Q: How can a binder grip a site where nonpolar side chains sit among charged groups and exposed loop backbone? The target is a cytochrome c domain-containing protein from Pseudoxanthomonas winnipegensis.

Target sequence: MVSDRAGVRASAMAPPPSGGGVGAQTPSSSSRSARHRMPGVLAFLLLASPAVGASGQAADTVPFTAQQSAQGARVYAQHCAACHGQQLEGFSGPVLAGPAFYGRDMGVPLHATFQYMARDMPVGRPGSLRREDYAALMALILEKNGYPAGDVTLDYDTALHADAPLYFHRP

Starting nanobody, numbered sequentially: DVQLQASGGGSVQAGGSLRLSCVASQNIDRFSLMGWYRQVPGSQRERVALIMGSVTEYAGSVEGRFTISRDNAKNSIYLQMNNLKPEDSAVYYCRAVSGRNYWGQGTQVTVSS

The two are predicted to dock like this:
């Protein structure tokens, strides 16, 4: 059951962002054009859209689709449910969803759980599933823990580096 | 029930090293996650390091200076802390998860400048 020598650091390996270079320009003098006073009144009407759940949600979103989650459910039933329970509730293996799963305060990033799953699961055949199936399994875990599905597929490499926290969202 | 005992804290000057130990009362193979957290009075506990199977994860503020490790034969995890800074001063707690959360008692680390 020992994985190969991939002594992997779990820290994210994001490339450094390139510094934006903007040319400075110095208009020297100008004819002057006066004014620029717009009399507009703008009642910028603050149509307060309620920002949906404004609490830290930006870091919590992860792309995946409902179709991926459904594929994950099929893979899960075939390879995972015997140990983790039919409803991700845990059995001989740990809980994967619900109130007994991770809390937000635990600070578990998605990529750490994904790396562990992709390298070490299923027990007895570690790393044996297709990359798309591991991504689909992660989509299932996300959906069952309250993350919203959307229109963008979660691919394997995105999951491998995702910094979003992984935790159960209470309804 | 699982008991976790953390030890190895102490006082050290900046730049120094300490090694924390956390001994579990049961075989640590059963935990899906173990880790170290720290807390300064008045703040929430923050993650320092996690270990899940062969995968490790670190808070950015300690990466490169701290190393988490596991010794299954001794039912223990460790945190090697090198190049310590005053801002590393805190109570350090170990944690284990297997469907329930288990916390050790804290061990104080104090780094003087």
């Amino acid at each position: 059951m020992v994985s190969d020598r991939a002594g992997v650091r779990a820290s994210a390996m994001a490339p450094p962002p390139s510094g934006g270079g903007v040319g400075a320009q110095t208009p020297s003098s100008s004819s002057r054009s006066a004014r620029h006073r717009m009399p507009g009144v703008l009642a910028f009407l603050l149509l307060a859209s309620p920002a949906v759940g404004a609490s830290g949600q930006a870091a919590d979103t992860v792309p995946f689709t409902a179709q991926q989650s459904a594929q994950g459910a099929r893979v899960y039933a075939q390879h995972c449910a015997a140990c983790h329970g039919q409803q991700l509730e845990g059995f001989s293996g740990p809980v994967l969803a619900g109130p007994a799963f991770y809390g937000r305060d635990m600070g578990v990033p998605l990529h750490a759980t994904f790396q562990y799953m992709a390298r070490d699961m299923p027990v007895g055949r570690p790393g044996s599933l297709r990359r798309e199936d591991y991504a689909a399994l992660m989509a299932l875990i996300l959906e069952k823990n309250g993350y919203p599905a959307g229109d963008v597929t979660l691919d394997y490499d995105t999951a491998l580096h995702a910094d979003a926290p992984l935790y159960f969202h209470r309804p | 029930d699982v008991q976790l005992q953390a030890s190895g804290g102490g006082s050290v000057q900046a730049g120094g090293s300490l090694r924390l130990s956390c001994v579990a009362s049961q075989n640590i193979d059963r935990f899906s996650l173990m880790g170290w957290y720290r807390q300064v009075p008045g703040s929430q506990r923050e993650r320092v390091a996690l270990i899940m199977g062969s995968v490790t994860e670190y808070a950015g503020s300690v990466e490169g200076r701290f190393t988490i490790s596991r010794d299954n034969a001794k039912n223990s995890i460790y945190l090697q802390m090198n190049n310590l800074k005053p801002e590393d001063s805190a109570v350090y707690y170990c944690r284990a998860v297997s469907g329930r959360n288990y916390w050790g008692q804290g061990t104080q680390v104090t780094v003087s400048s």

A: It has to cover greasy surface while leaving polar groups with partners. All structures and binding effects here are computed predictions, not laboratory measurements.

Q: What do M52L and S98F do? Binder Met52 rests on target Ala112 and Tyr116, while Ser98 has no steady contact.

A: Together they are predicted to improve binding, and this variant becomes the parent. Leu52 keeps only target Tyr116 and Phe98 finds no steady partner, so their contacts don't explain the gain.

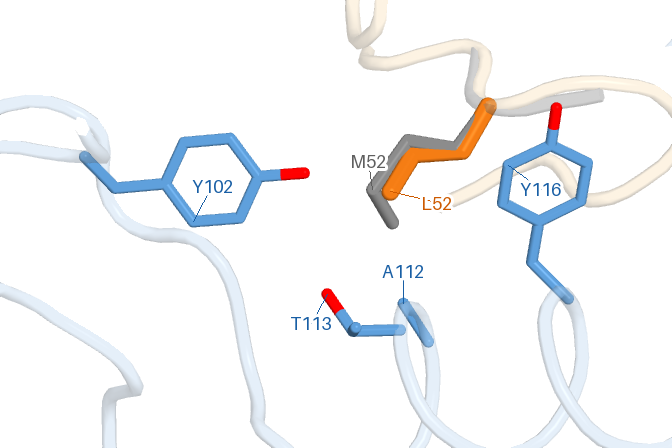
M52L, old side chain gray and new orange, with target Ala112 and Tyr116 in blue. Each close-up shows one of several predicted models, with close polar atoms joined by dashes; some don't hold up in repeat predictions, and the text doesn't count them.

Q: And L33W, where leucine touches target Tyr102 and Met106?

A: That replacement is predicted to be very damaging. Tryptophan additionally reaches target Val108 and Ala112 and hydrogen-bonds to Thr113, but the binder shifts, perhaps displaced by the bulky ring.

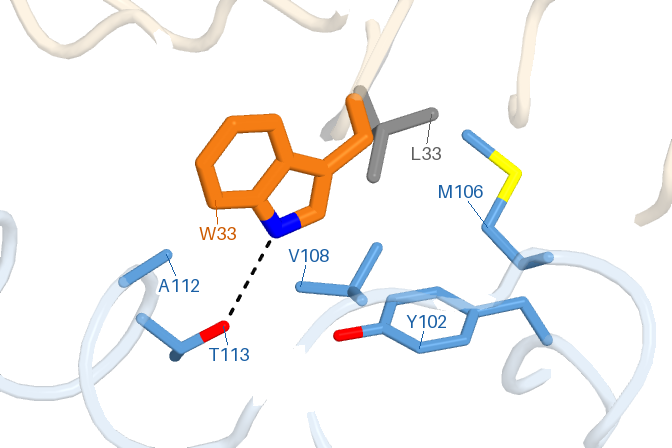
L33W with target Tyr102, Met106 and Thr113.

Q: What about D29G, F31I, L33R and L50I? Of these positions, only 33 and 50 have steady contacts, Leu50 with target Val108.

A: The variant is predicted to bind far worse, with no reliable pose. Burying a charge at 33 is one possible cause.

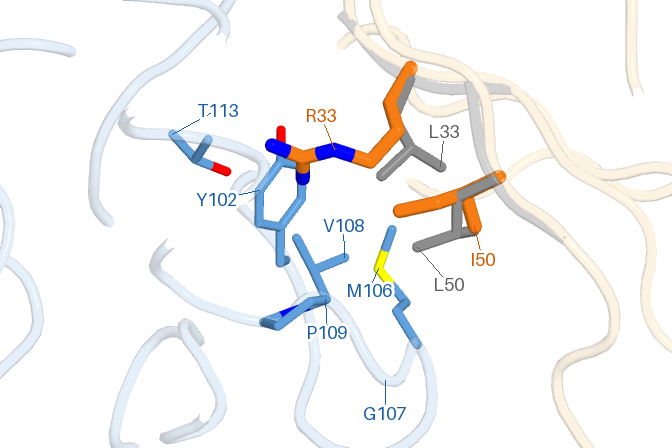
L33R and L50I overlaid on the parent's pose, near target Tyr102 and Val108.

Q: How about R30F, L52F, V55F and E57L? Binder Arg30 is free, Leu52 meets target Tyr116, Val55 covers target Ala112, Gln115 and Tyr116, and Glu57 touches target Pro109 and hydrogen-bonds to His111.

A: They are predicted to destabilize the complex severely. No clear placement emerges; the rings may crowd the target helix.

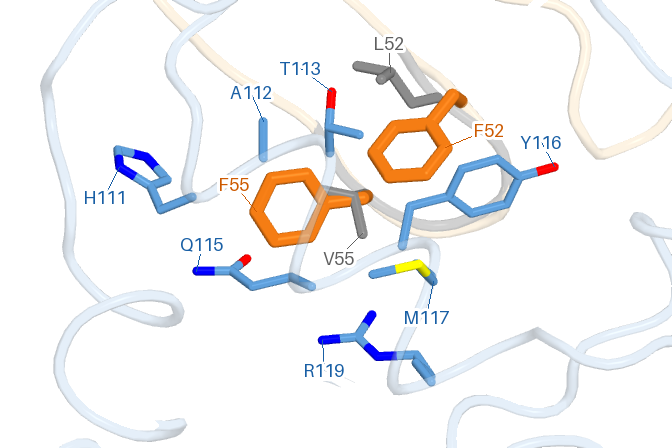
V55F and L52F overlaid on the parent's pose, near target Gln115 and Tyr116.

Q: And L50F with G53R? Leu50 sits on target Val108, and Gly53 grazes target Tyr116 and Asp120.

A: This pair is predicted to be very harmful. The pose is uncertain, and neither replacement can be singled out.

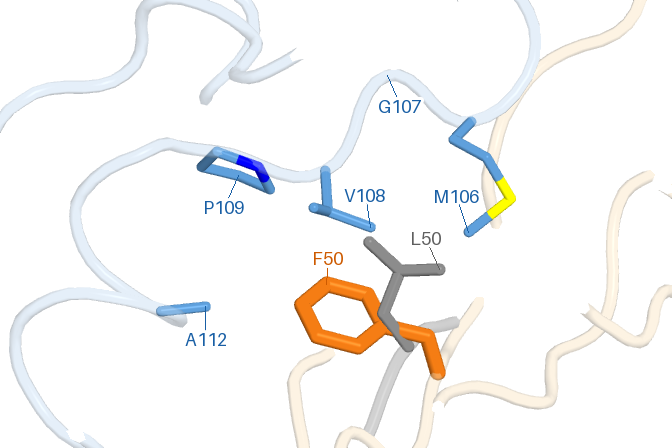
L50F with target Val108 and Pro109.

Q: What of D29E, at a position without steady contact, plus L50V, over target Val108?

A: They are predicted to impair binding greatly. Val50 still touches target Val108, but the binder moves: Arg95 loses its salt bridge to target Asp105, and Leu33 leaves target Met106. Valine's shorter reach may contribute.

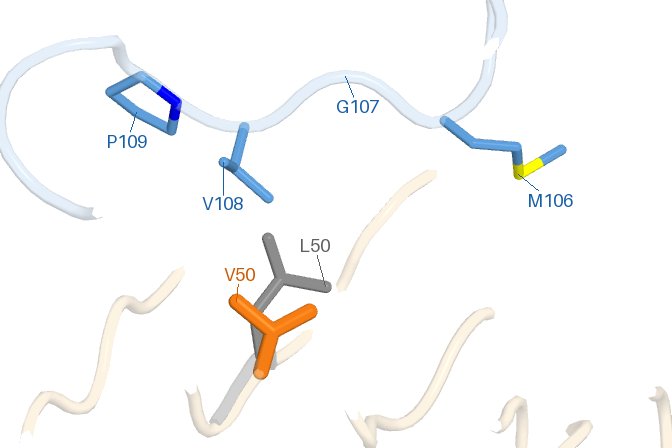
L50V with target Met106 and Val108.

Q: What happens with D29V, G53F, V55R and G99P? Asp29 is free, Gly53 and Val55 face the helix around target Tyr116, and Gly99 brushes target Ala100.

A: This variant is predicted to bind far worse and has no dependable pose. Replacing two glycines could strain the loops, or arginine may suit the helix face poorly.

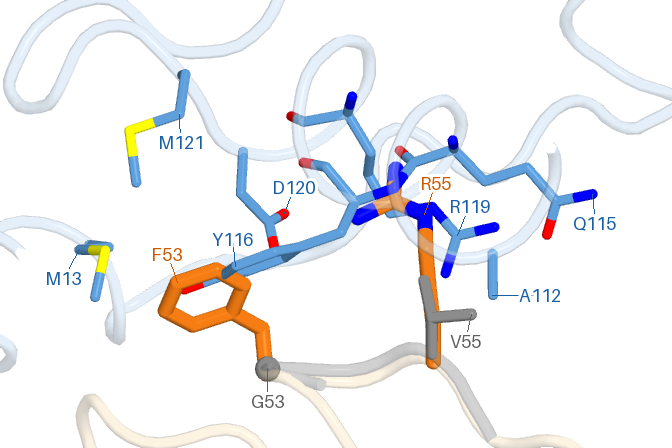
V55R and G53F overlaid on the parent's pose, near target Tyr116 and Arg119.

Q: And L50Y alone, at the contact with target Val108?

A: It is predicted to be strongly damaging. Tyrosine spreads onto target Pro109 and Ala112, while Leu33 loses target Met106 and Glu57 loses target Pro109. Its extra reach seems to come at its neighbors' expense.

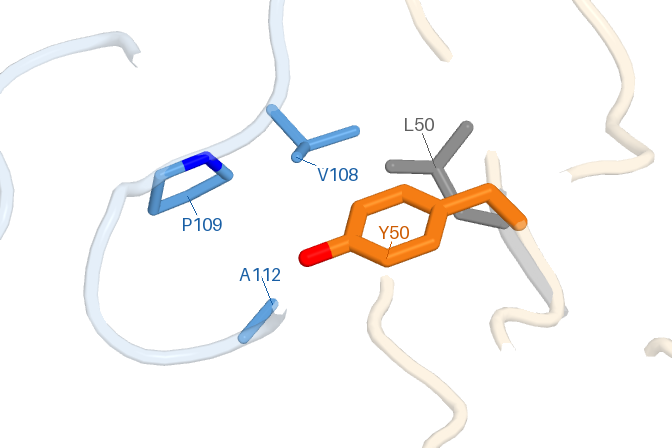
L50Y with target Val108, Pro109 and Ala112.

Q: How do S32P and R95K fare? Ser32 lies against target Pro94; Arg95 pairs with target Asp105 and leans on Met106.

A: They are predicted to impair binding. Pro32 moves to target Tyr116, while Lys95 lacks the salt bridge and only grazes target Met106. Positive charge alone apparently doesn't preserve arginine's contacts, though proline may share the blame.

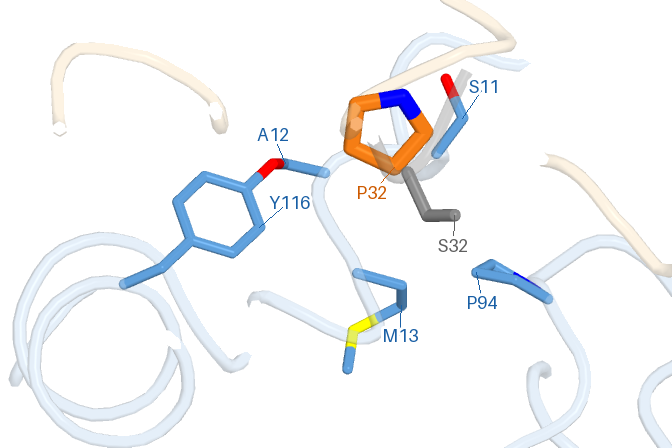
S32P with target Pro94 and Tyr116.

Q: What about G99N, where glycine skims target Ala100?

A: It is predicted to be advantageous and joins the parent. Asparagine itself still hardly touches, but Val97 now meets target Tyr102, and Phe98 settles on target Gly93 and Pro94. The benefit probably comes from repositioning CDR3.

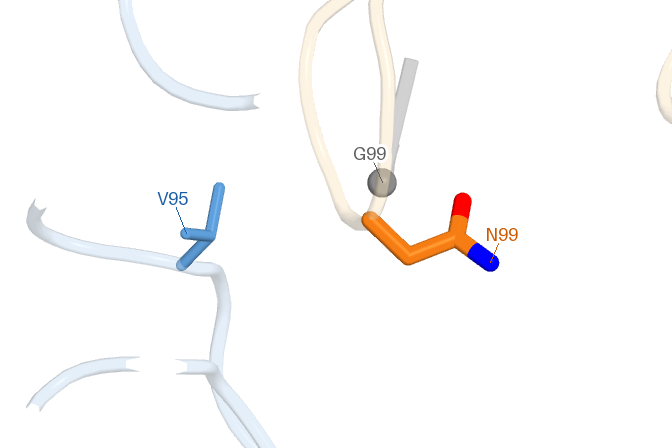
G99N with target Val95.

Q: And L50F with L52F? Leu50 touches target Val108, and Leu52 now touches target Thr113 and Tyr116.

A: The pair is predicted to destabilize the complex greatly. Both rings reach target Ala112, and binder Tyr37 loses its hydrogen bond to the backbone of target Met106. Two rings may be too much for this space.

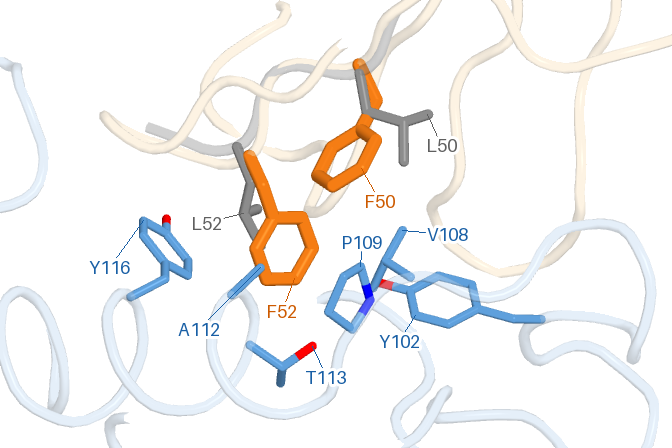
L52F and L50F with target Val108, Ala112 and Tyr116.

Q: Suppose L50F comes with R95L, replacing the partner of target Asp105 and Met106?

A: That is predicted to be tolerated, with about no change, so the parent stays. Phe50 covers target Val108, Pro109 and Ala112; Leu95 keeps target Met106 without a salt bridge. Phenylalanine can therefore fit at 50 in some settings, though the two effects might offset each other.

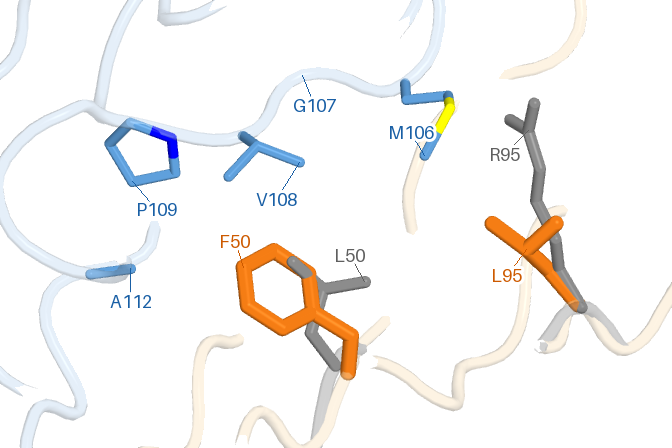
L50F and R95L with target Met106 and Val108.

Q: What of G53P and F98H? Gly53 brushes target Tyr116; Phe98 covers target Gly93 and Pro94 and shares a backbone hydrogen bond with target Val95.

A: They are predicted to be very harmful, leaving no trustworthy pose. Proline may distort CDR2, and histidine offers a less greasy surface.

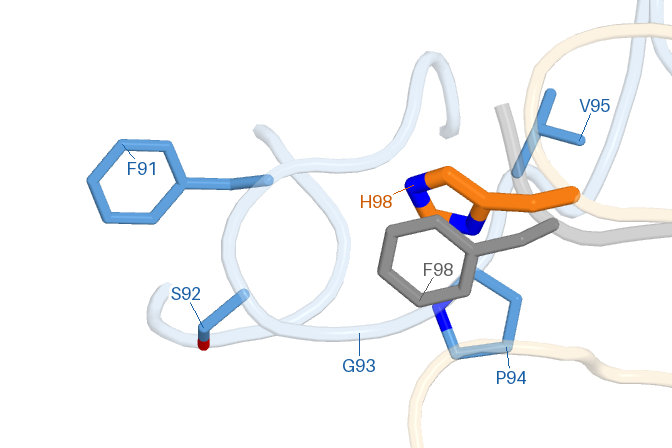
F98H overlaid on the parent's pose, near target Gly93 and Pro94.

Q: And S54I with E57P? Ser54 hydrogen-bonds to target Arg119, and Glu57 to target His111.

A: The variant is predicted to bind much worse. Ile54 touches target Arg119 and Pro57 touches target Pro109, but both hydrogen bonds vanish. Lost polar pairing or proline's rigidity could be responsible.

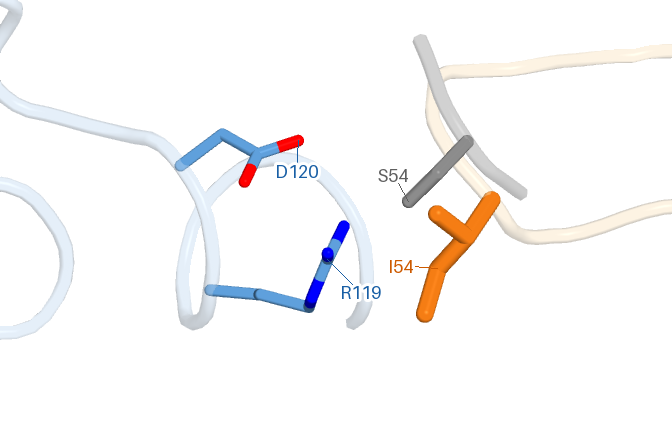
S54I with target Arg119 and Asp120.

Q: How about S32N, M34L, E57D and N101S? Ser32 and Met34 lack steady contacts in this parent, Glu57 meets target Pro109 and His111, and binder Asn101 hydrogen-bonds to the backbone of target Ala100 and Phe101.

A: The set is predicted to stabilize the complex and is carried forward. Asn32 touches target Pro94, Asp57 rests on target Pro109 and Ala112 without the His111 bond, and Leu34 and Ser101 have no steady partners. New hydrogen bonds from Ser54's backbone to target Asp120 and from Asn99 to target Val95's backbone may outweigh the losses, but no single replacement can take credit.

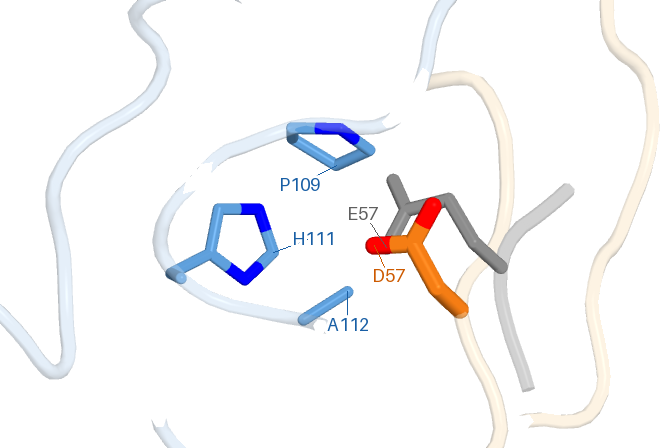
E57D with target Pro109, His111 and Ala112.

Q: Which design is best overall?

A: The one carrying S32N, M34L, M52L, E57D, S98F, G99N and N101S. It is predicted to bind far better than the start, with a confidently modelled interface.

Its sequence: DVQLQASGGGSVQAGGSLRLSCVASQNIDRFNLLGWYRQVPGSQRERVALILGSVTDYAGSVEGRFTISRDNAKNSIYLQMNNLKPEDSAVYYCRAVFNRSYWGQGTQVTVSS

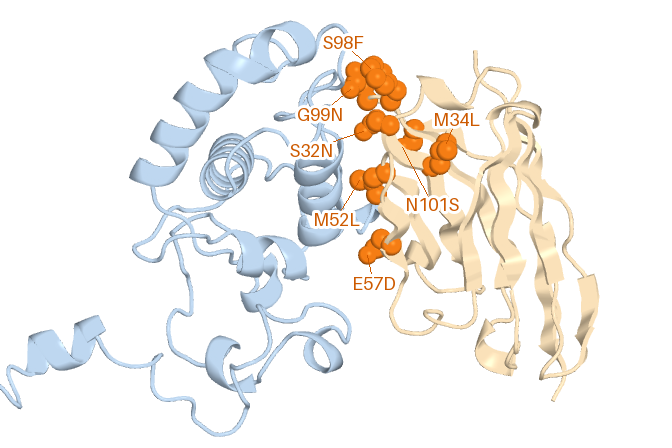
The final complex, target pale blue and binder pale orange, with changed side chains as orange spheres.

Q: What does this target want from a binder?

A: The predictions favor a center of moderately sized nonpolar side chains: Leu33 on target Tyr102, Leu50 on target Val108, and Leu52 and Val55 on target Tyr116. Binder Tyr37, Arg95 and Val97 surround target Met106, and Phe98 covers target Gly93 and Pro94.

Around these they favor polar partners: binder Tyr37, Arg47 and Asn99 bonding to target backbone, Ser54 to target Asp120, and Arg95 to target Asp105, although one variant manages without that bridge. They disfavor tryptophan at 33 and tyrosine at 50. Less certainly, because the replacements come in groups, they also disfavor paired rings at 50 and 52, arginine in the nonpolar center, and prolines in the binding loops.